Mutations of a nanobody designed against the heme-degrading monooxygenase HmoA

The target was the heme-degrading monooxygenase HmoA from Streptosporangiales, with this sequence: MIARVWRATAAHPGQYRRVFEEEVLHDLQEVPGFRGAYLLADGPELVTLTLFDSMAAVRRFAGDGYEHEHVTPAARATLLRSDPAVRHYEVLAQADGPGG

The starting binder was a nanobody (VHH), numbered sequentially along its chain: QLQLVESGGGLVQAGGSLRLSCTASGFGFRSGWFRQGPGKEREFVASIYKYGGSTYYADSVKGRFTISRDNAKNTLYLQMNSLKSEDTAVYYCATAEGAPGRLRYPESVEYWGKGTRVTVSS

Modelled complex:
């Protein structure tokens, strides 16, 4: 399982959350091998954490340029800055919480 | 070197129907149609996903236009019904690999066709 991590900064994280829900989540649901997604915030600092079965699934979502960000006009309008590089991690361990 | 070739444009009376086709050697994660009316900017019309096949439409065409694709023929279609004079435009086939939201905005499209003209007479 692969974790795809992207970082950004937004003065108003709720504005980016709306774009994420409208554009990114819908696209993710169309990807074979998508496992889950989280949009995280610490004040203005944002992290997207997206889980995939494999790097093949990541490439189905992101294309051959998967290591670079792609920021739509709607997303850019909500951000102060963003990391041009997207990081990918192998998930070495995981557990679900009780109650499912 | 991806080339997209549209066909099926023409002159049609209001209330009529027209079917546009777009052929390519392949389509990306999202494929769709944009249009540009006289004196207007290019605007989103409809899109379809490669893997799941879900469709999205601009509000102005919902219920009247239907996007579909035939993967065996590498062909994308736009069925346009109940045409209005406001639908007069050059229609462009578009596709993009990966990345969220690419077919929502013209500046995010990776490959464009040359366009096919649709004229709706009143």
């Amino acid at each position: 399982m692969i974790a795809r991590v992207w970082r950004a900064t937004a003065a108003h994280p709720g504005q980016y959350r709306r774009v994420f829900e409208e554009e990114v989540l819908h696209d993710l649901q169309e990807v074979p091998g998508f496992r889950g997604a989280y949009l995280l915030a610490d004040g203005p600092e944002l992290v997207t954490l997206t889980l995939f079965d494999s790097m093949a699934a990541v490439r189905r979502f992101a294309g051959d340029g998967y290591e670079h960000e792609h920021v739509t006009p709607a997303a850019r309008a909500t951000l102060l800055r963003s990391d041009p590089a997207v990081r990918h991690y192998e998930v070495l361990a995981q557990a679900d919480g009780p109650g499912g | 070197q991806l080339q997209l070739v549209e066909s099926g444009g023409g002159l049609v009376q209001a209330g009529g129907s027209l079917r546009l086709s777009c052929t390519a050697s392949g389509f990306g994660f999202r494929s769709g149609w944009f249009r540009q009316g006289p004196g207007k900017e290019r605007e989103f019309v409809a899109s379809i996903y490669k893997y799941g096949g879900s469709t999205y439409y601009a509000d102005s065409v919902k219920g009247r236009f239907t996007i579909s694709r035939d993967n065996a023929k590498n062909t994308l279609y736009l069925q346009m019904n109940s045409l209005k004079s406001e639908d007069t435009a050059v229609y462009y086939c578009a596709t993009a690999e990966g990345a969220p939201g690419r077919l929502r905005y013209p500046e995010s499209v990776e490959y464009w066709g040359k366009g096919t003209r649709v004229t709706v007479s009143s």

All structures and binding effects described here were computed, and none was measured.

The first mutant, S54E, came out far behind the starting sequence in the prediction. Ser54 of the binder had formed a hydrogen bond with Glu30, on a target helix, whereas the mutant could not be placed reliably on the target. Glutamate replaced a small hydrogen-bond donor with a longer, negatively charged side chain, so repulsion from Glu30 was a plausible cause.

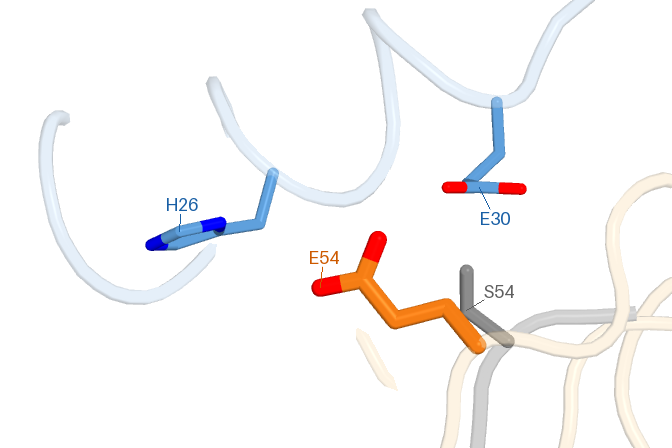
S54E is shown near target His26 and Glu30, with the old side chain in gray, the new one in orange and target residues in blue. In every panel, a dashed line is a polar contact in that particular model; the text counts only contacts that most of the models share.

With S54F+R104K, predicted binding was also much weaker. In the parent sequence, Ser54 bonded to target Glu30, and Arg104 lay against target Glu23 in a salt bridge. The mutant had no dependable bound structure. Phenylalanine lacks the serine hydroxyl, and lysine keeps the charge of arginine without its flat guanidinium group, so either mutation could have contributed.

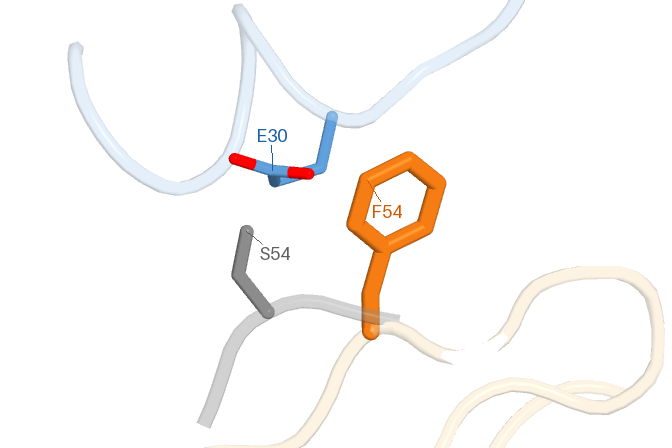
S54F is shown beside target Glu30.

F29N improved the modelled interface and gave the new parent sequence. Binder Phe29 had rested on target Asp27 and Val31, while Asn29 lay against target Arg60 and hydrogen-bonded to the backbone of Arg59 and Arg60. Binder Tyr49 also changed partners, leaving Asp27 for Val31 and the Arg60 backbone. Binder Arg30 gained a salt bridge with target Glu30, and Gly52 lost its backbone bond to that residue. The small amide probably helped by pairing with backbone groups that a phenyl ring could not satisfy.

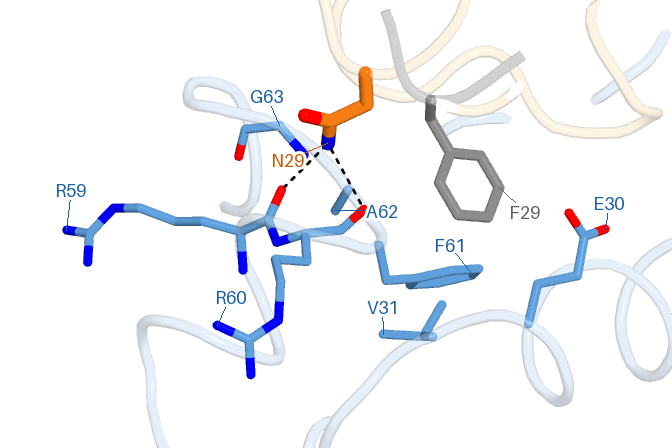
F29N is shown with target Glu30, Val31 and the stretch from Arg59 to Gly63.

The N29G+G101S mutant was far less likely to bind, by the model, and its position on the target was uncertain. Glycine removed the Asn29 side chain that had engaged target Arg59 and Arg60. Serine added a side chain where the backbone of binder Gly101 had bonded to target Asp27. Lost hydrogen bonds and local crowding were both possible, but their effects could not be separated.

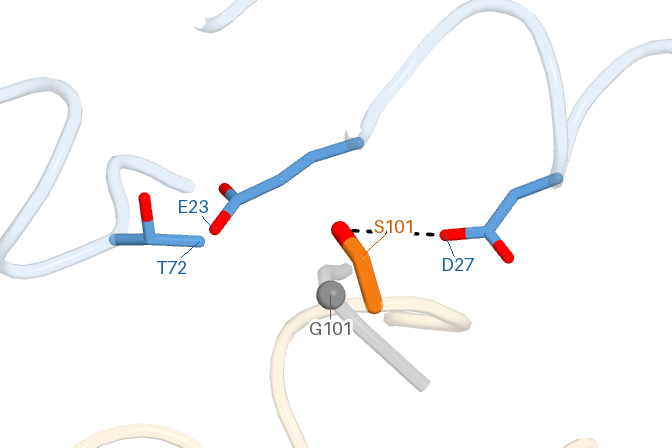
G101S is shown with target Glu23, Asp27 and Thr72.

Y105N was predicted to impair binding severely. Binder Tyr105 had hydrogen-bonded to target Glu23 while lying across Glu23, Thr72 and Pro73, and no credible complex emerged without it. Asparagine can also form hydrogen bonds, but it was probably too short to span these two segments of the target.

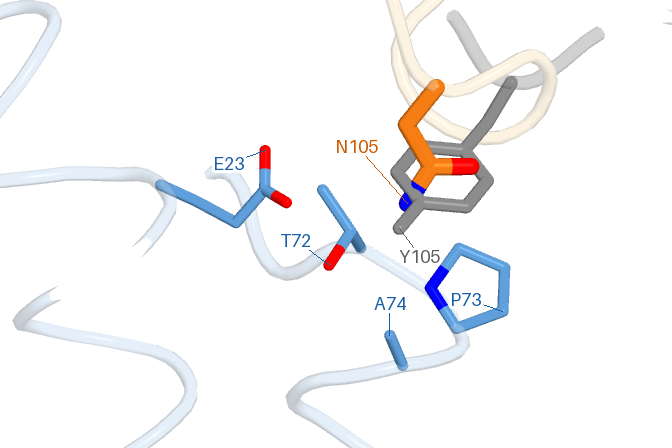
Y105N is shown with target Glu23, Thr72, Pro73 and Ala74.

Y49E+S108G fell far behind the parent sequence in the prediction. Binder Tyr49 had contacted target Glu30 and Val31 and bonded to the Arg60 backbone, whereas binder Ser108 had no consistent partner at this stage. The mutant gave no trustworthy pose. Exchanging an aromatic ring for a negative charge beside Glu30 seemed the likelier cause, although glycine could also have loosened the binder loop.

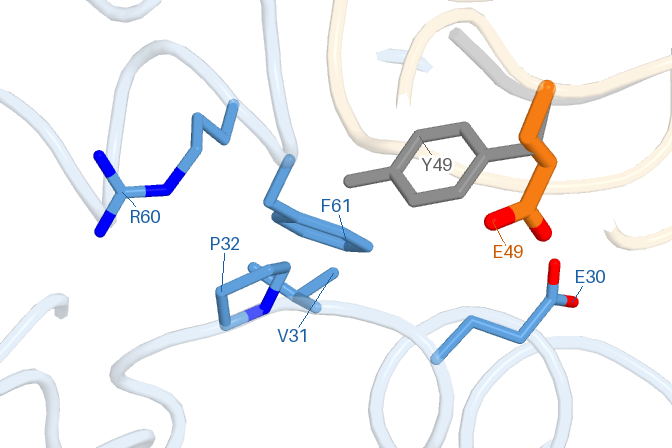
Y49E, laid onto the pose of the parent sequence, is shown with target Glu30, Val31, Pro32, Arg60 and Phe61.

Predicted binding was much weaker for Y105R. Arginine could in principle have paired with target Glu23, but the model settled on no reliable arrangement. A complementary charge was apparently a poor substitute for the tyrosine, which had both bonded to Glu23 and covered target Thr72 and Pro73.

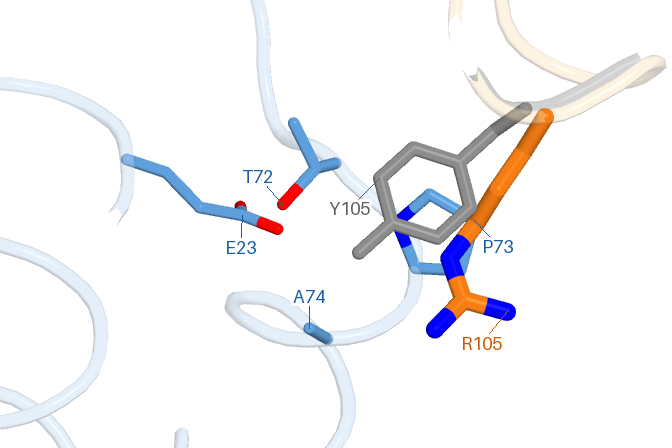
Y105R, laid onto the pose of the parent sequence, is shown with target Glu23, Thr72, Pro73 and Ala74.

G52T came out ahead in the prediction and was carried forward with F29N. Binder Gly52 had no persistent contact in the parent sequence, while Thr52 rested against Pro32 in a target loop. The other contacts were unchanged, suggesting that the short, branched side chain helped by covering part of the nonpolar proline ring.

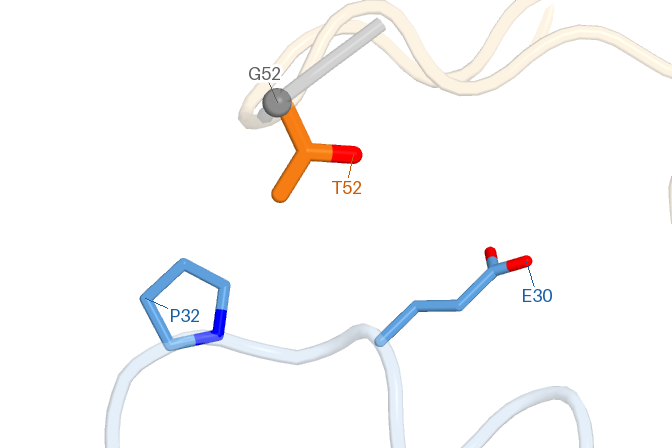
G52T is shown beside target Glu30 and Pro32.

P100Y+E110D was predicted to improve binding, and both mutations entered the parent sequence. Binder Pro100 had lain against target His70 and Thr72. Tyr100 kept the His70 contact, reached target Phe61 and Ala62, and hydrogen-bonded to Arg4 on a target strand. Binder Ala99 gained packing and a backbone-to-backbone bond with Phe61, and binder Tyr49 gained contact with target Pro32. A close approach of like charges between binder Glu97 and target Asp64 disappeared, as did the salt bridge from binder Arg30 to target Asp27 and the contact of binder Arg102 with target His26. Position 110 had no steady partner before or after, so the reach of the tyrosine was the more evident explanation, though neither mutation was tested alone.

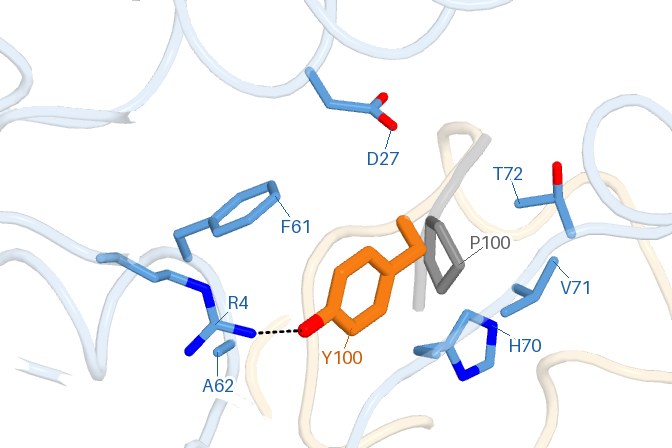
P100Y is shown with target residues including Arg4, Phe61, Ala62, His70 and Thr72.

The modelled interface deteriorated with Y105F. Lacking the hydroxyl, binder Phe105 lost the hydrogen bond to target Glu23, only grazed that residue, and no longer lay on target Thr72 and Pro73. Binder Arg104, Glu97 and Ser108 also lost their polar links to target Glu23, Gly65 and His70, respectively. The hydroxyl therefore appeared to position both the ring and the surrounding loop.

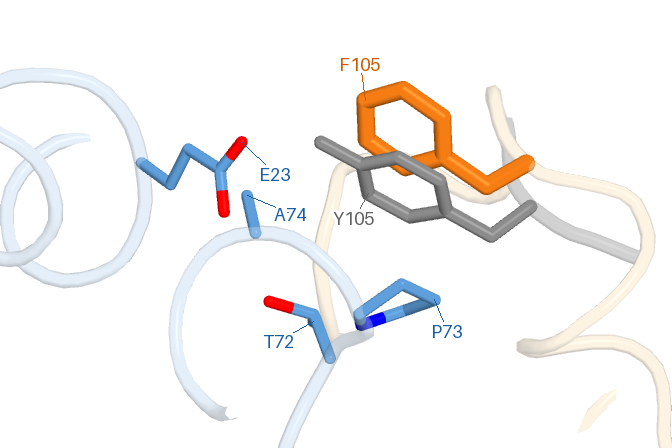
Y105F is shown with target Glu23, Thr72, Pro73 and Ala74.

T52S+G101S made the nanobody less likely to bind, by the model. Binder Ser52 gave up the packing on target Pro32 for a marginal contact with Glu30, and binder Tyr49 lost Pro32 as well. Binder Ser101 kept the backbone bond to target Asp27 and added a hydrogen bond to Glu23, while binder Arg30 regained its Asp27 salt bridge. These polar gains may have been outweighed by the lost packing, although a cost of replacing the flexible glycine was also possible.

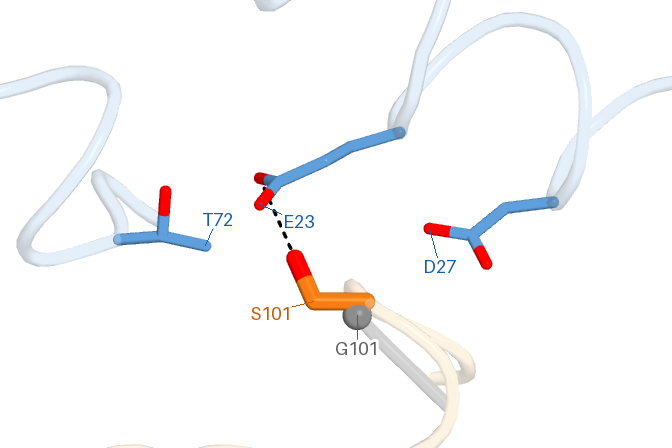
G101S is shown near target Glu23, Asp27 and Thr72.

For G98P+Y105R, the modelled interface deteriorated sharply. Binder Pro98 sat against target Ala62 and His70, where glycine had only brushed the surface, and binder Arg105 formed a salt bridge with target Glu23. However, the Tyr105 packing was gone, along with the links from binder Arg104 to Glu23 and from Ser108 to His70. Binder Tyr100 also shifted, leaving Ala62 for target Val24 and the His70 backbone. The new arginine seemed merely to take over the partner of Arg104. Y105R alone had already fared badly, and the effect of the proline remained unresolved.

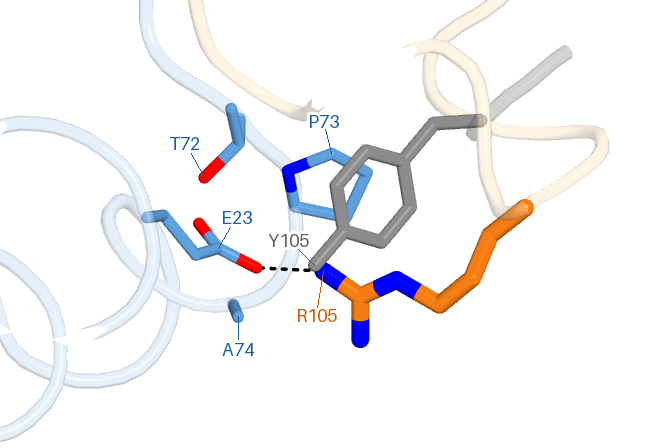
Y105R is shown near target Glu23, Thr72, Pro73 and Ala74.

Y49V greatly weakened predicted binding. Binder Tyr49 had lain along target Glu30, Val31 and Pro32 while bonding to the Arg60 backbone, and the mutant had no well-defined binding mode. Valine is hydrophobic but short and has no hydroxyl, so it presumably could not connect these two parts of the target.

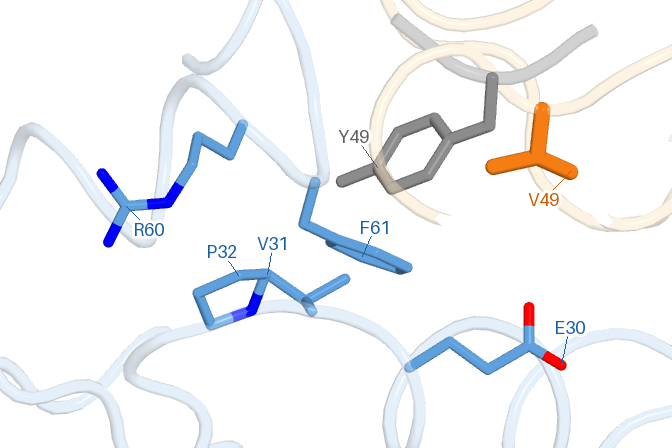
Y49V is shown with target Glu30, Val31, Pro32, Arg60 and Phe61.

R30K+A99W came out far behind in the prediction, with no convincing placement on the target. In the parent sequence, Arg30 formed a salt bridge with target Glu30, and Ala99 sat close enough to target Phe61 for their backbones to bond. Tryptophan may have been too bulky for that approach, and lysine may have altered the salt bridge, but neither effect was isolated.

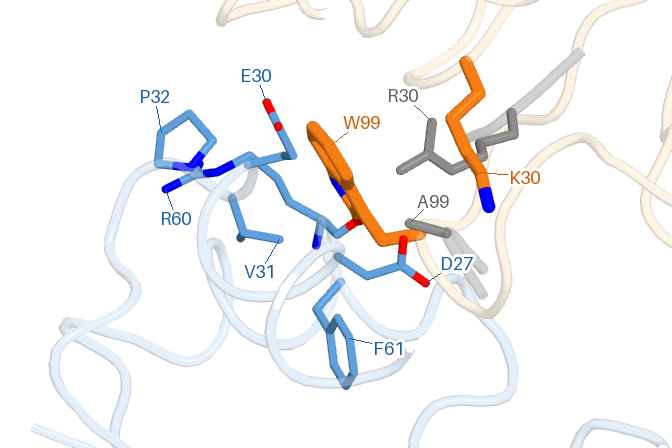
R30K and A99W are shown with target Asp27, Glu30, Val31, Pro32, Arg60 and Phe61.

R102S was predicted to impair binding greatly. Binder Arg102 had made a backbone hydrogen bond to target Asp27, and Ser102 still bonded to that residue. Elsewhere, binder Tyr49 lost target Pro32 and binder Arg104 lost its salt bridge with target Glu23. The local contacts did not explain so large an effect, although removing a positive charge near an acidic helix may have played a part.

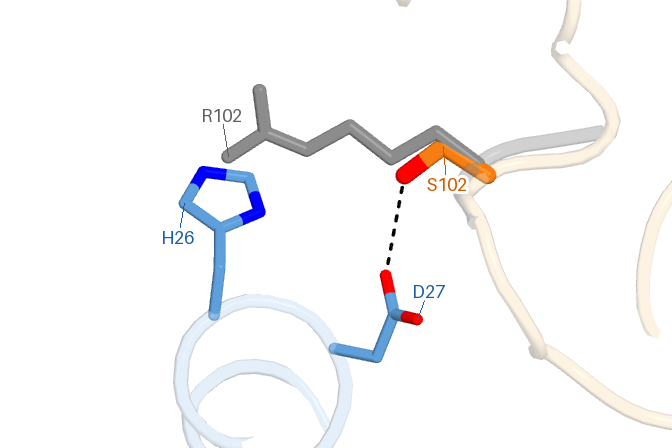
R102S is shown beside target His26 and Asp27.

By the model, Y105R+S108T was much less likely to bind. Binder Arg105 again paired with target Glu23 without reproducing the tyrosine's packing, and binder Thr108 lacked the hydrogen bond that serine had made to target His70. Binder Tyr49, Glu97 and Arg102 lost contacts with target Val31, Gly65 and Asp27, respectively. The outcome matched the other Arg105 mutants, leaving any separate cost of threonine unknown.

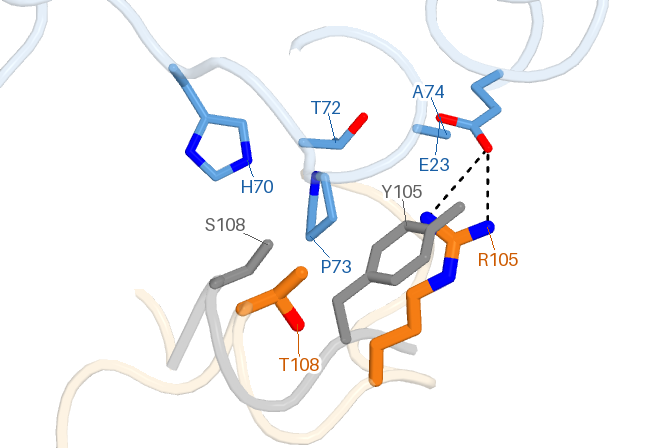
Y105R and S108T are shown with target Glu23, His70, Thr72, Pro73 and Ala74.

Predicted binding was weaker with Y100T. Binder Thr100 lost the hydrogen bond to target Arg4 and only skimmed target Asp27, Phe61, His70 and Thr72. Binder Glu97 lost its bond to the target Gly65 backbone and returned close to the like charge of Asp64, while binder Tyr49 and Ser108 lost target Pro32 and His70, respectively. Because Asp110 was retained, this mutant supported a contribution from Tyr100 itself, probably through both its size and its hydroxyl.

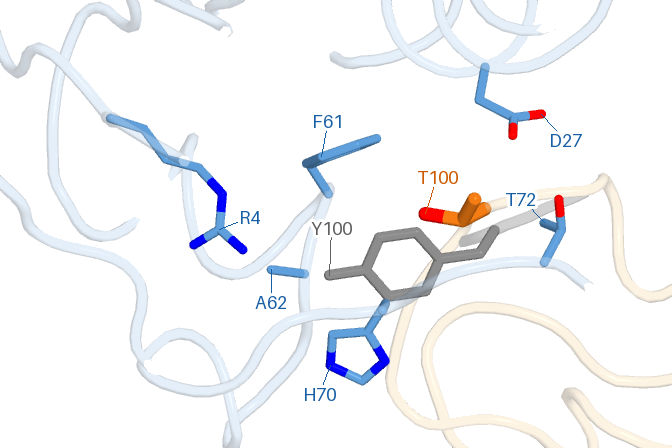
Y100T is shown with target Arg4, Asp27, Phe61, Ala62, His70 and Thr72.

Y49V+Y51T came out far behind the parent sequence in the prediction and could not be positioned with confidence. Binder Tyr49 had linked target Glu30, Val31 and Pro32 to Arg60, and binder Tyr51 had rested on Pro32 and Arg60. Two short side chains probably left this surface uncovered. Since Y49V alone had been very unfavorable, the separate importance of Tyr51 could not be judged.

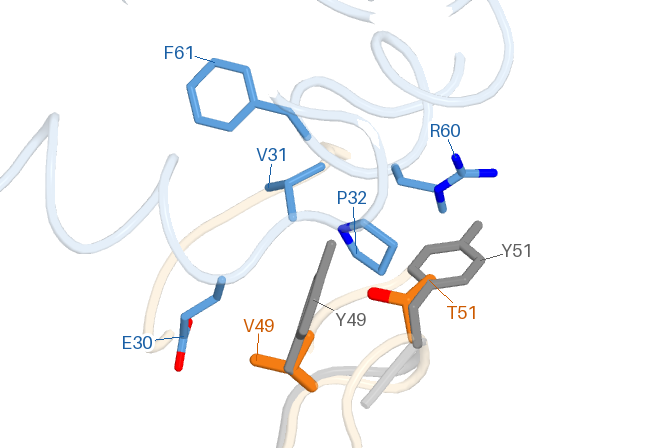
Y49V and Y51T, laid onto the pose of the parent sequence, are shown with target Glu30, Val31, Pro32, Arg60 and Phe61.

The best design overall was F29N+G52T+P100Y+E110D, which had a confidently modelled interface and came out far ahead of the starting nanobody in the prediction. Its sequence was: QLQLVESGGGLVQAGGSLRLSCTASGFGNRSGWFRQGPGKEREFVASIYKYTGSTYYADSVKGRFTISRDNAKNTLYLQMNSLKSEDTAVYYCATAEGAYGRLRYPESVDYWGKGTRVTVSS

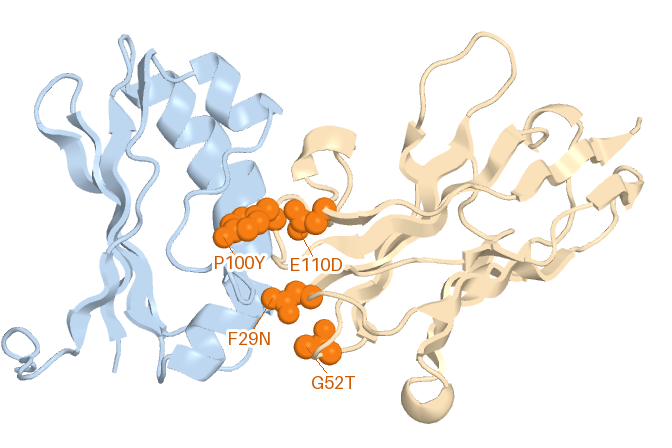
The final complex is shown with the target in pale blue, the binder in pale orange and the side chains that differ from the start as orange spheres.

Taken together, the predictions favored tyrosines that combined packing with a hydrogen bond at three binder positions. Tyr49 joined target residues Glu30 to Pro32 with the Arg60 backbone, Tyr100 reached target Arg4 while contacting Phe61, Ala62 and His70, and Tyr105 spanned target Glu23, Thr72 and Pro73. Around these, the model preferred a small amide at binder position 29, facing the target backbone at Arg59 and Arg60, and threonine at position 52, against target Pro32. The acidic target helix carrying Glu23, Asp27 and Glu30 was met by binder Arg104, Arg102 and Arg30, of which only Arg102 was tested alone. Small residues at binder positions 99 and 101 accompanied close backbone hydrogen bonds, though the evidence for keeping them came from double mutants. The predictions argued against shortening the three tyrosines, exchanging Tyr105 for phenylalanine or arginine, replacing Arg102 with serine, and placing acidic side chains near target Glu30.